Substitutions in a Minibinder Directed at a Geobacter STAS/SEC14 Domain

A tryptophan, the bulkiest residue of the site, lay in a largely hydrophobic helical surface bordered by arginines and acidic side chains. This surface belonged to the target, a STAS/SEC14 domain-containing protein from Geobacter sp. FeAm09, and a 91-residue minibinder faced it with its first and third helices. Nothing reported here was measured, as every structure and outcome was a computed prediction.

Target sequence: MTILPHVHDTRSLTVFTAKGELTFDGQMAALRDFYNGTPTADVIWDLRMTSGNRISVVELRKIVVFIKQYADRRPPGRTALVSADNLDFGWGRVVEMYAEIENLPWHIRTFSSMSEATRWING

Starting binder: MFKSLKFFKKFLEKVEKIEEQLENMSPEEQDEAVDEKLDELDRISNEIKEEIRKEASKNSKMSDKEAEEEVSKVDNVTAGMRKEIAGFRKQ

Computed backbone of the complex, before any changes:
């Protein structure tokens, strides 16, 4: 699994591009680097090039609990999850639900295209 | 605003239990259990959706339209979980 960040300095935005199979360890590594560095207010996770998902529902809960620890360190903003496959849309919904359950201070939404996600981030 | 938060929490707890049960099985047991777990998932999904709709009929803070939007989110998760559970089949 490959996750590569690109910071857009004019918009305070980080875009993660994921390739290959999503794994818990790979996702956690990218999140640790992001939150232990200087997190931007806005984030896009571009998952369109992923070939599959090995992250369980329990592991998604662990991810949300992990990022909750950084609620005071990331500026208020938005996280967009972009998935090309409608069946994988459910993964994004689980993240949205856990984010609401844990009362995260930033907004998380799932989109089927980068243009929709970018529009929401900028809107 | 917490329109369906208690129902989403209940839903995800039950989905987590299905996942944990499957993870604790041998591959042969997983393959034999898939159809039963898919049926259980559908029963849980239908129960949660019905609870959301009943709450909307009693709660002036959630319209029927808002309730169906929340139900749609349950349907999205259910579809993804069906794919995950089906993946435990051999071949």
């Amino acid at each position: 699994m490959t996750i590569l960040p690109h910071v857009h300095d004019t918009r305070s935005l980080t875009v993660f591009t994921a390739k290959g199979e999503l794994t818990f360890d790979g996702q956690m590594a990218a999140l640790r680097d992001f939150y232990n560095g200087t997190p931007t207010a806005d984030v896009i996770w571009d998952l369109r090039m992923t070939s599959g998902n090995r992250i369980s529902v329990v592991e998604l809960r662990k991810i949300v609990v992990f990022i909750k620890q950084y609620a005071d360190r990331r500026p208020p903003g938005r996280t967009a999850l972009v998935s090309a496959d409608n069946l994988d849309f459910g993964w994004g919904r689980v993240v949205e639900m856990y984010a609401e359950i844990e009362n995260l201070p930033w907004h998380i939404r799932t989109f089927s295209s980068m243009s929709e996600a970018t529009r929401w981030i900028n809107g | 605003m917490f329109k369906s938060l208690k129902f989403f929490k209940k839903f995800l707890e039950k989905v987590e239990k299905i996942e944990e049960q499957l993870e604790n099985m041998s591959p042969e047991e997983q393959d034999e259990a898939v159809d039963e777990k898919l049926d259980e998932l559908d029963r849980i999904s239908n129960e949660i959706k019905e609870e959301i709709r009943k709450e909307a009929s009693k709660n002036s803070k959630m319209s029927d339209k808002e309730a169906e939007e929340e139900v749609s989110k349950v349907d999205n998760v259910t579809a993804g979980m069906r794919k995950e559970i089906a993946g435990f089949r051999k071949q």

Each candidate was made from, and compared with, the best design up to that point, termed the incumbent. All substitutions were in the binder.

1. V77A shortened a helix 3 valine that rested against target Arg93, Val94 and Met97. When it was introduced, the predicted verdict for binding was impairment. Alanine retained only Met97, and binder Asn76 lost its hydrogen bond to target Arg93. New contacts from binder Met81 apparently failed to make up for these losses.

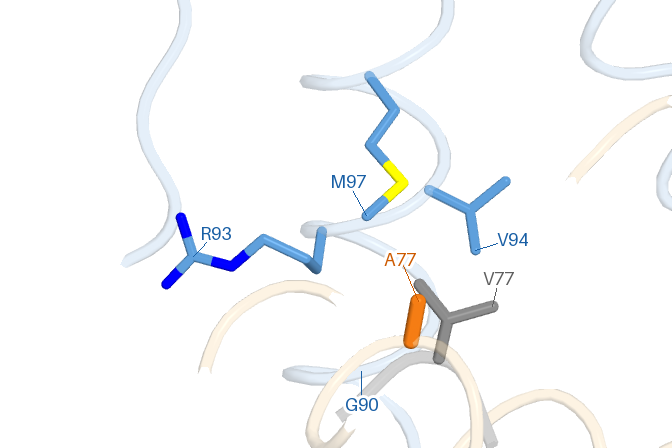
V77A is shown with the old side chain in gray, the new one in orange, and target Gly90, Arg93, Val94 and Met97 in blue. Each close-up shows one of several predicted models, with close polar atoms joined by dashes; only those that persist from model to model count as bonds in the text.

2. K83H replaced a helix 3 lysine that formed a salt bridge with target Asp85 and touched target Leu87. The computed consequence for complex formation was a gain, and the candidate became the incumbent. Histidine gave up the bridge but stayed against Leu87, while binder Glu84 reached target Ser56. A compact ring may have suited the leucine better than a flexible, charged chain.

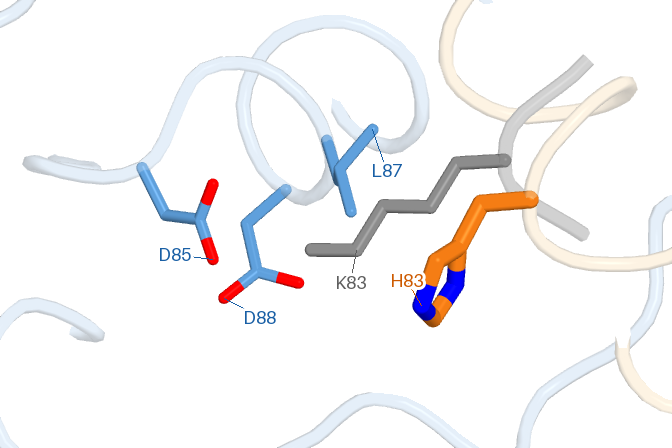
K83H is shown with target Asp85, Leu87 and Asp88.

3. K73L placed leucine in helix 3 where lysine had lain against target Arg93. Here predicted binding suffered severely. The complex could no longer be modelled with confidence, so no contacts were available to explain the result.

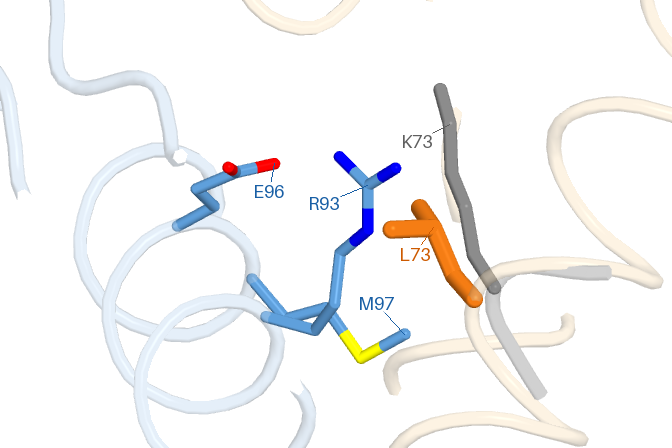
K73L is superimposed on the earlier design's pose, with target Arg93, Glu96 and Met97.

4. E20R reversed the charge of a helix 1 glutamate that touched target Val58. Given this substitution, the binder was expected to bind less well. Arginine kept the valine contact but brought its positive charge close to target Arg61. Repulsion probably outweighed the contacts that binder Glu19 gained with target Ser56 and Val58.

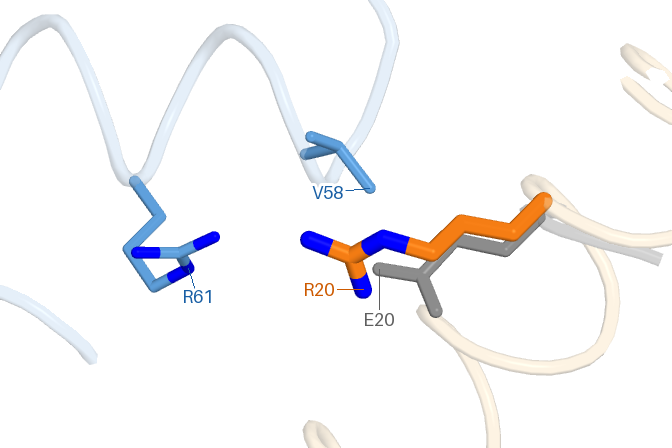
E20R appears beside target Val58 and Arg61.

5. G80F added an aromatic ring to helix 3, where glycine had only grazed target Leu87. The modelled verdict on binding was improvement, and the substitution was carried forward. Phenylalanine settled against target Val57, Gly90 and Trp91, and binder Met81 also reached Val57. Because glycine leaves room on a helix surface, the ring plausibly filled a hydrophobic hollow beside the tryptophan.

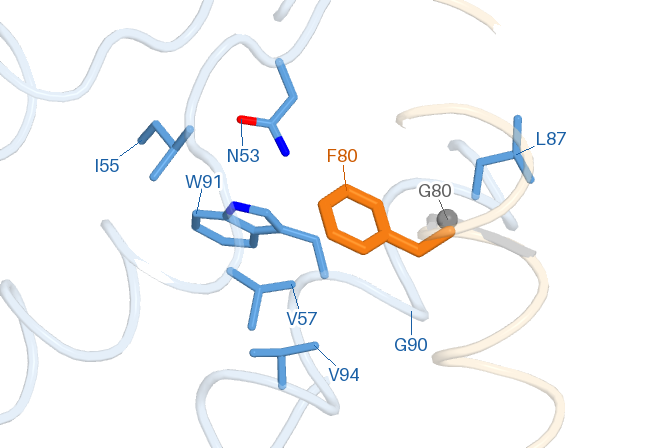
G80F is shown with nearby target residues, including Val57, Leu87, Gly90 and Trp91.

6. E16D/V77I altered both contacting helices. Binder Glu16 had touched target Val58, formed a salt bridge with target Arg61 and hydrogen-bonded to target Tyr98, while binder Val77 lay against target Arg93, Val94 and Met97. The predicted consequence was a large loss of binding. Isoleucine kept the valine's partners, but aspartate preserved only the salt bridge, and binder Glu19 lost its hydrogen bond to the backbone of target Val57. The shorter acid's limited reach was a plausible cause, although neither substitution was tested alone.

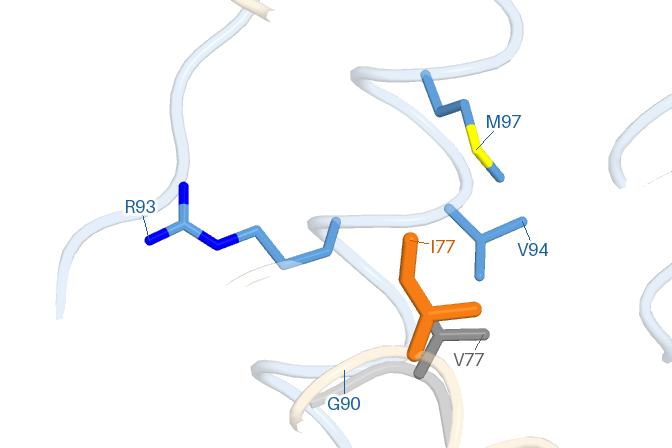
V77I is shown with target Gly90, Arg93, Val94 and Met97.

7. L5A trimmed a helix 1 leucine that contacted target Glu100 and Ile101. In this case predicted binding was essentially unaffected, and the incumbent stood. Alanine scarcely reached either residue, but binder Phe8 took up both contacts and binder Phe11 met target Met97. The neighbouring rings may thus have compensated.

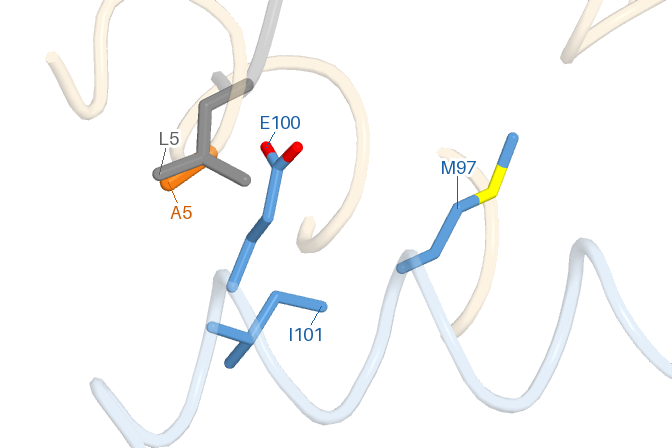
L5A appears with target Met97, Glu100 and Ile101.

8. K73I/M81I put isoleucines into helix 3, in place of a lysine against target Arg93 and a methionine against target Val57. With this pair the binder was predicted to bind better, and both substitutions entered the incumbent. Each isoleucine kept its predecessor's partner, and the backbone of binder Phe2 gained a hydrogen bond to target Glu100. Meanwhile binder Asn76 drew away from Arg93, and binder Phe80 from Val57. Removing a positive charge beside the arginine, or presenting less flexible side chains, may have helped, but neither substitution could be credited separately. Charge alone was an insufficient explanation, since leucine at position 73 had also removed it.

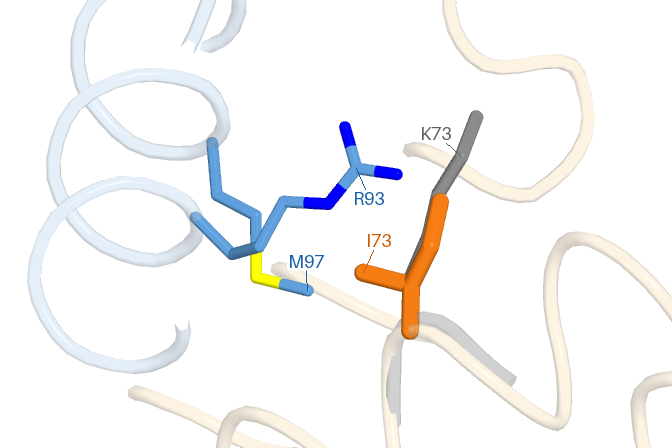
K73I is shown with target Arg93 and Met97.

9. E23Y/E84T replaced a helix 1 glutamate that had no persistent partner on the target and a helix 3 glutamate that touched target Ser56. The computed verdict for binding was no appreciable change, and neither was retained. Tyrosine found no lasting contact and threonine still met Ser56, which suggested that this contact did not require a charge.

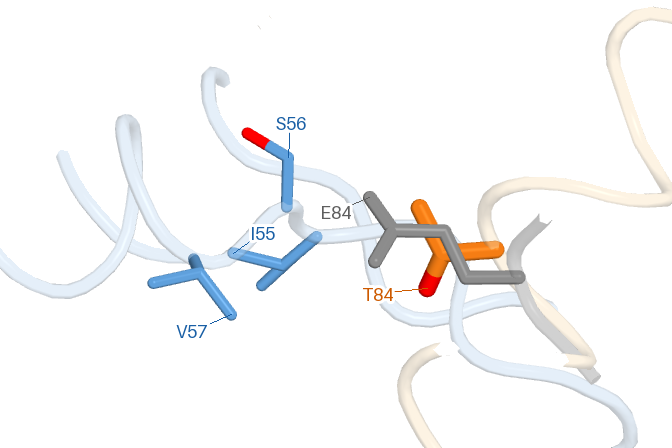
E84T appears with target Ile55, Ser56 and Val57.

10. F2N changed a phenylalanine in the binder's N-terminal loop, which lay across target Glu96, Met97 and Glu100 and hydrogen-bonded to the last through its backbone. The predicted consequence for complex formation was a loss. Asparagine maintained no contact with the target. The large ring had probably held the loop in place by covering the methionine and the nonpolar stems of the glutamates, which a small amide could not do.

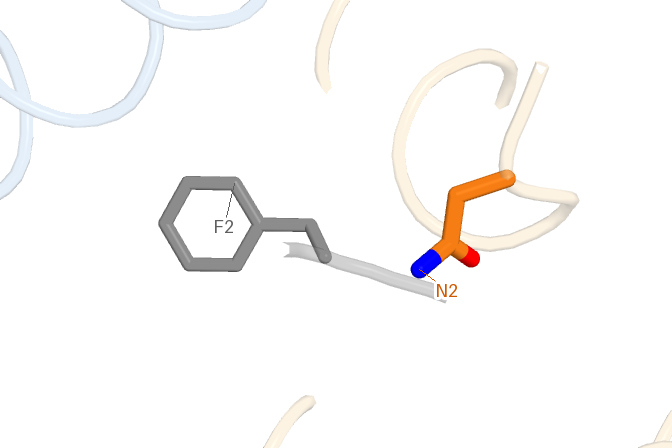
F2N is shown with the old binder superimposed on the new pose and no target residue near enough to draw.

11. N76D introduced a negative charge into helix 3, where asparagine had only brushed target Phe89, Gly90 and Arg93. Modelled binding was little affected, and the incumbent remained. Aspartate did form a salt bridge with Arg93, but the cost of stripping water from the charges may have cancelled their attraction.

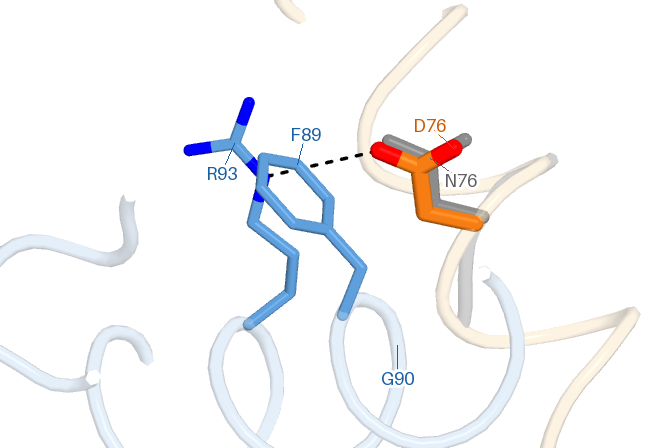
N76D is shown with target Phe89, Gly90 and Arg93.

12. S45K replaced a helix 2 serine that made no sustained contact with the target. Given the lysine, the binder was expected to bind much as before, and the substitution was not kept. The new side chain likewise stayed clear of the target, consistent with a position outside the interface.

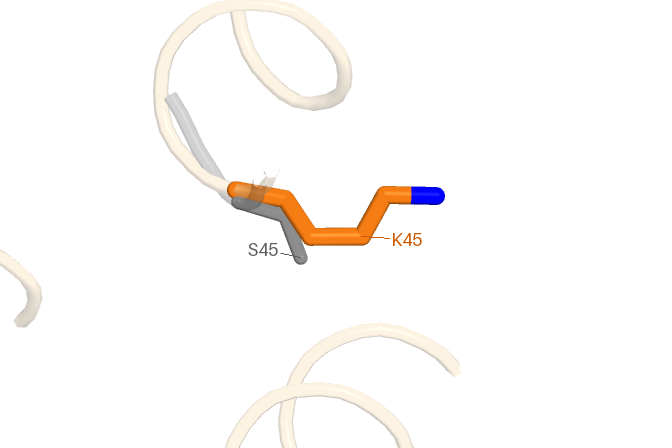
S45K is shown with no target residue close enough to include.

13. F2N/N76D combined two earlier substitutions, at the loop residue covering target Glu96, Met97 and Glu100 and the helix 3 residue skirting target Phe89, Gly90 and Arg93. When both were introduced, the predicted verdict was impairment. Binder Asp76 again paired with Arg93, whereas binder Asn2 only grazed Glu100. As the single substitutions had implied, the salt bridge apparently could not repay the loss of the ring.

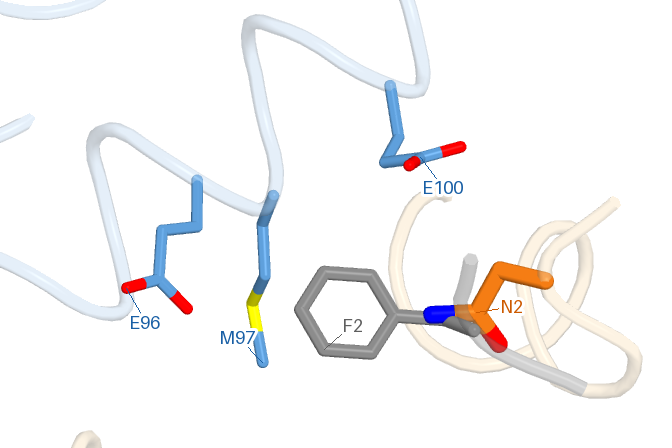
F2N appears with target Glu96, Met97 and Glu100.

14. F2N/E19L joined the same loop substitution to one in helix 1. Binder Glu19 had lain along target Ser56, Val57 and Val58, hydrogen-bonding to the backbone of the valines. The computed consequence was a large loss of binding. Leucine touched only Val57, and binder Asn2 only target Glu100, while binder Val15 and Glu16 also lost contacts. The drop exceeded that for F2N alone, implicating E19L. The carboxylate had probably capped exposed backbone amides at the start of a target helix, a role that leucine cannot fill.

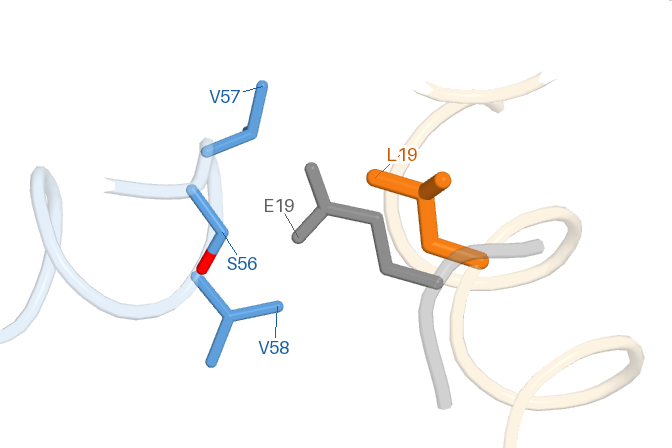
E19L is shown with target Ser56, Val57 and Val58.

15. N76D/V77A changed adjacent helix 3 residues, the first lightly touching target Phe89, Gly90 and Arg93 and the second seated on target Arg93, Val94 and Met97. For this pair, predicted binding was about the same, and the incumbent was retained. Alanine made only marginal contacts, but aspartate met Phe89 and bridged to Arg93, and binder Phe11 reached Met97. These contacts may have offset the smaller side chain. However, the incumbent had changed since V77A was tried alone, so a rescue by aspartate was not established.

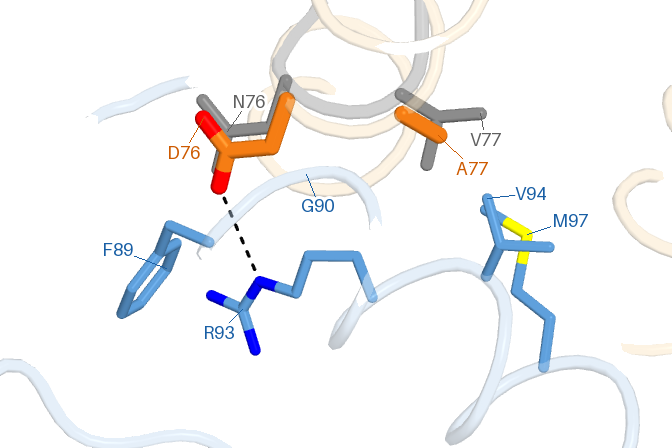
N76D/V77A is shown with target Phe89, Gly90, Arg93, Val94 and Met97.

16. N76S shortened the asparagine at the fringe of target Phe89, Gly90 and Arg93. With serine there, the binder was predicted to bind no differently, and the candidate was set aside. Serine merely skimmed Gly90, suggesting that the amide had contributed little in this incumbent.

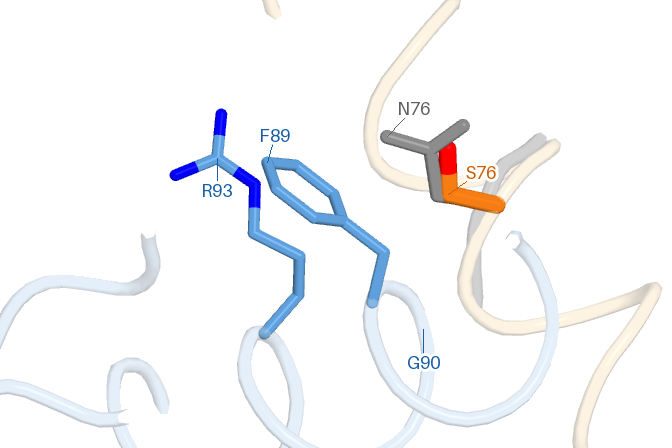
N76S appears with target Phe89, Gly90 and Arg93.

17. N76Y placed a large aromatic side chain at the same loosely engaged position. The modelled verdict for binding was no real change, and asparagine was kept. Tyrosine reached target Asn86 and Phe89, and binder Met1 touched target Glu100. The ring perhaps remained too exposed at the rim to add much.

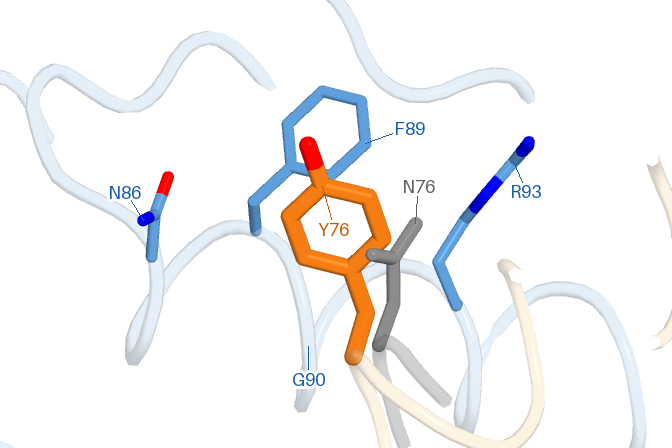
N76Y is shown with target Asn86, Phe89, Gly90 and Arg93.

18. K54E/A86Q reversed a charge in helix 2 and enlarged an alanine in helix 3, at positions without stable target contacts. The pair made no clear difference to predicted complex formation and was not adopted. Neither new side chain engaged the target, which probably accounted for the result.

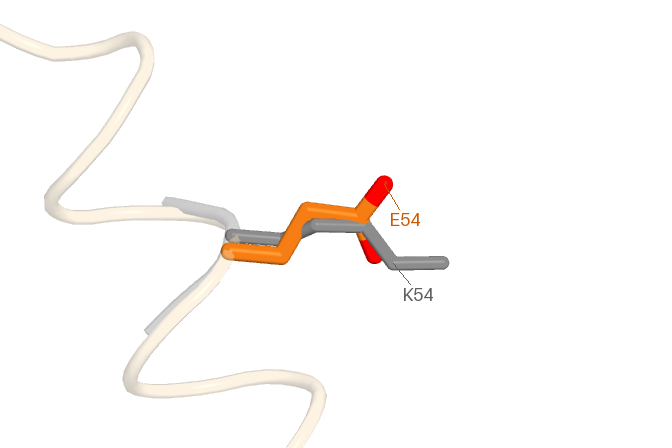
K54E is shown with no target residue within drawing range.

The best design overall was candidate 8, which carried K73I/G80F/M81I/K83H. Its predicted binding was far better than that of the starting binder, and its interface was modelled with confidence.

Final binder: MFKSLKFFKKFLEKVEKIEEQLENMSPEEQDEAVDEKLDELDRISNEIKEEIRKEASKNSKMSDKEAEEEVSIVDNVTAFIRHEIAGFRKQ

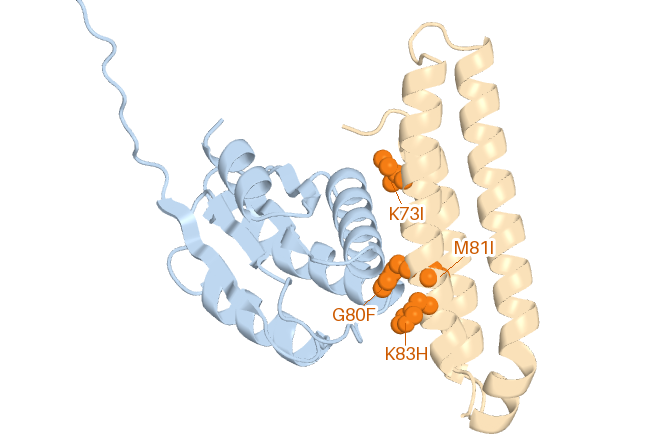
The final complex is shown with the target in pale blue, the binder in pale orange and the side chains that differ from the start as orange spheres.

Taken together, the predictions favored a hydrophobic face on binder helix 3. It comprised an aromatic ring at position 80 against target Gly90 and Trp91, valine at 77 against target Arg93, Val94 and Met97, and histidine at 83 beside target Leu87. Isoleucines at 73 and 81, facing target Arg93 and Val57, were favored as a pair. On helix 1 the predictions favored glutamate at 16, reaching target Arg61 and Tyr98, and at 19, meeting the backbone of target Val57 and Val58. In the N-terminal loop they favored phenylalanine at 2, over target Met97 and Glu100. Binder Phe8, Leu12 and Val15 supplied further nonpolar contact but were never varied.

The predictions argued against a positive charge at binder position 20 near target Arg61, leucine at 73 and a small polar residue at 2. On the evidence of paired substitutions, they also argued against shortening binder Glu16 or making binder Glu19 hydrophobic. Position 5 tolerated alanine, while substitutions at position 76 and away from the interface offered no predicted advantage.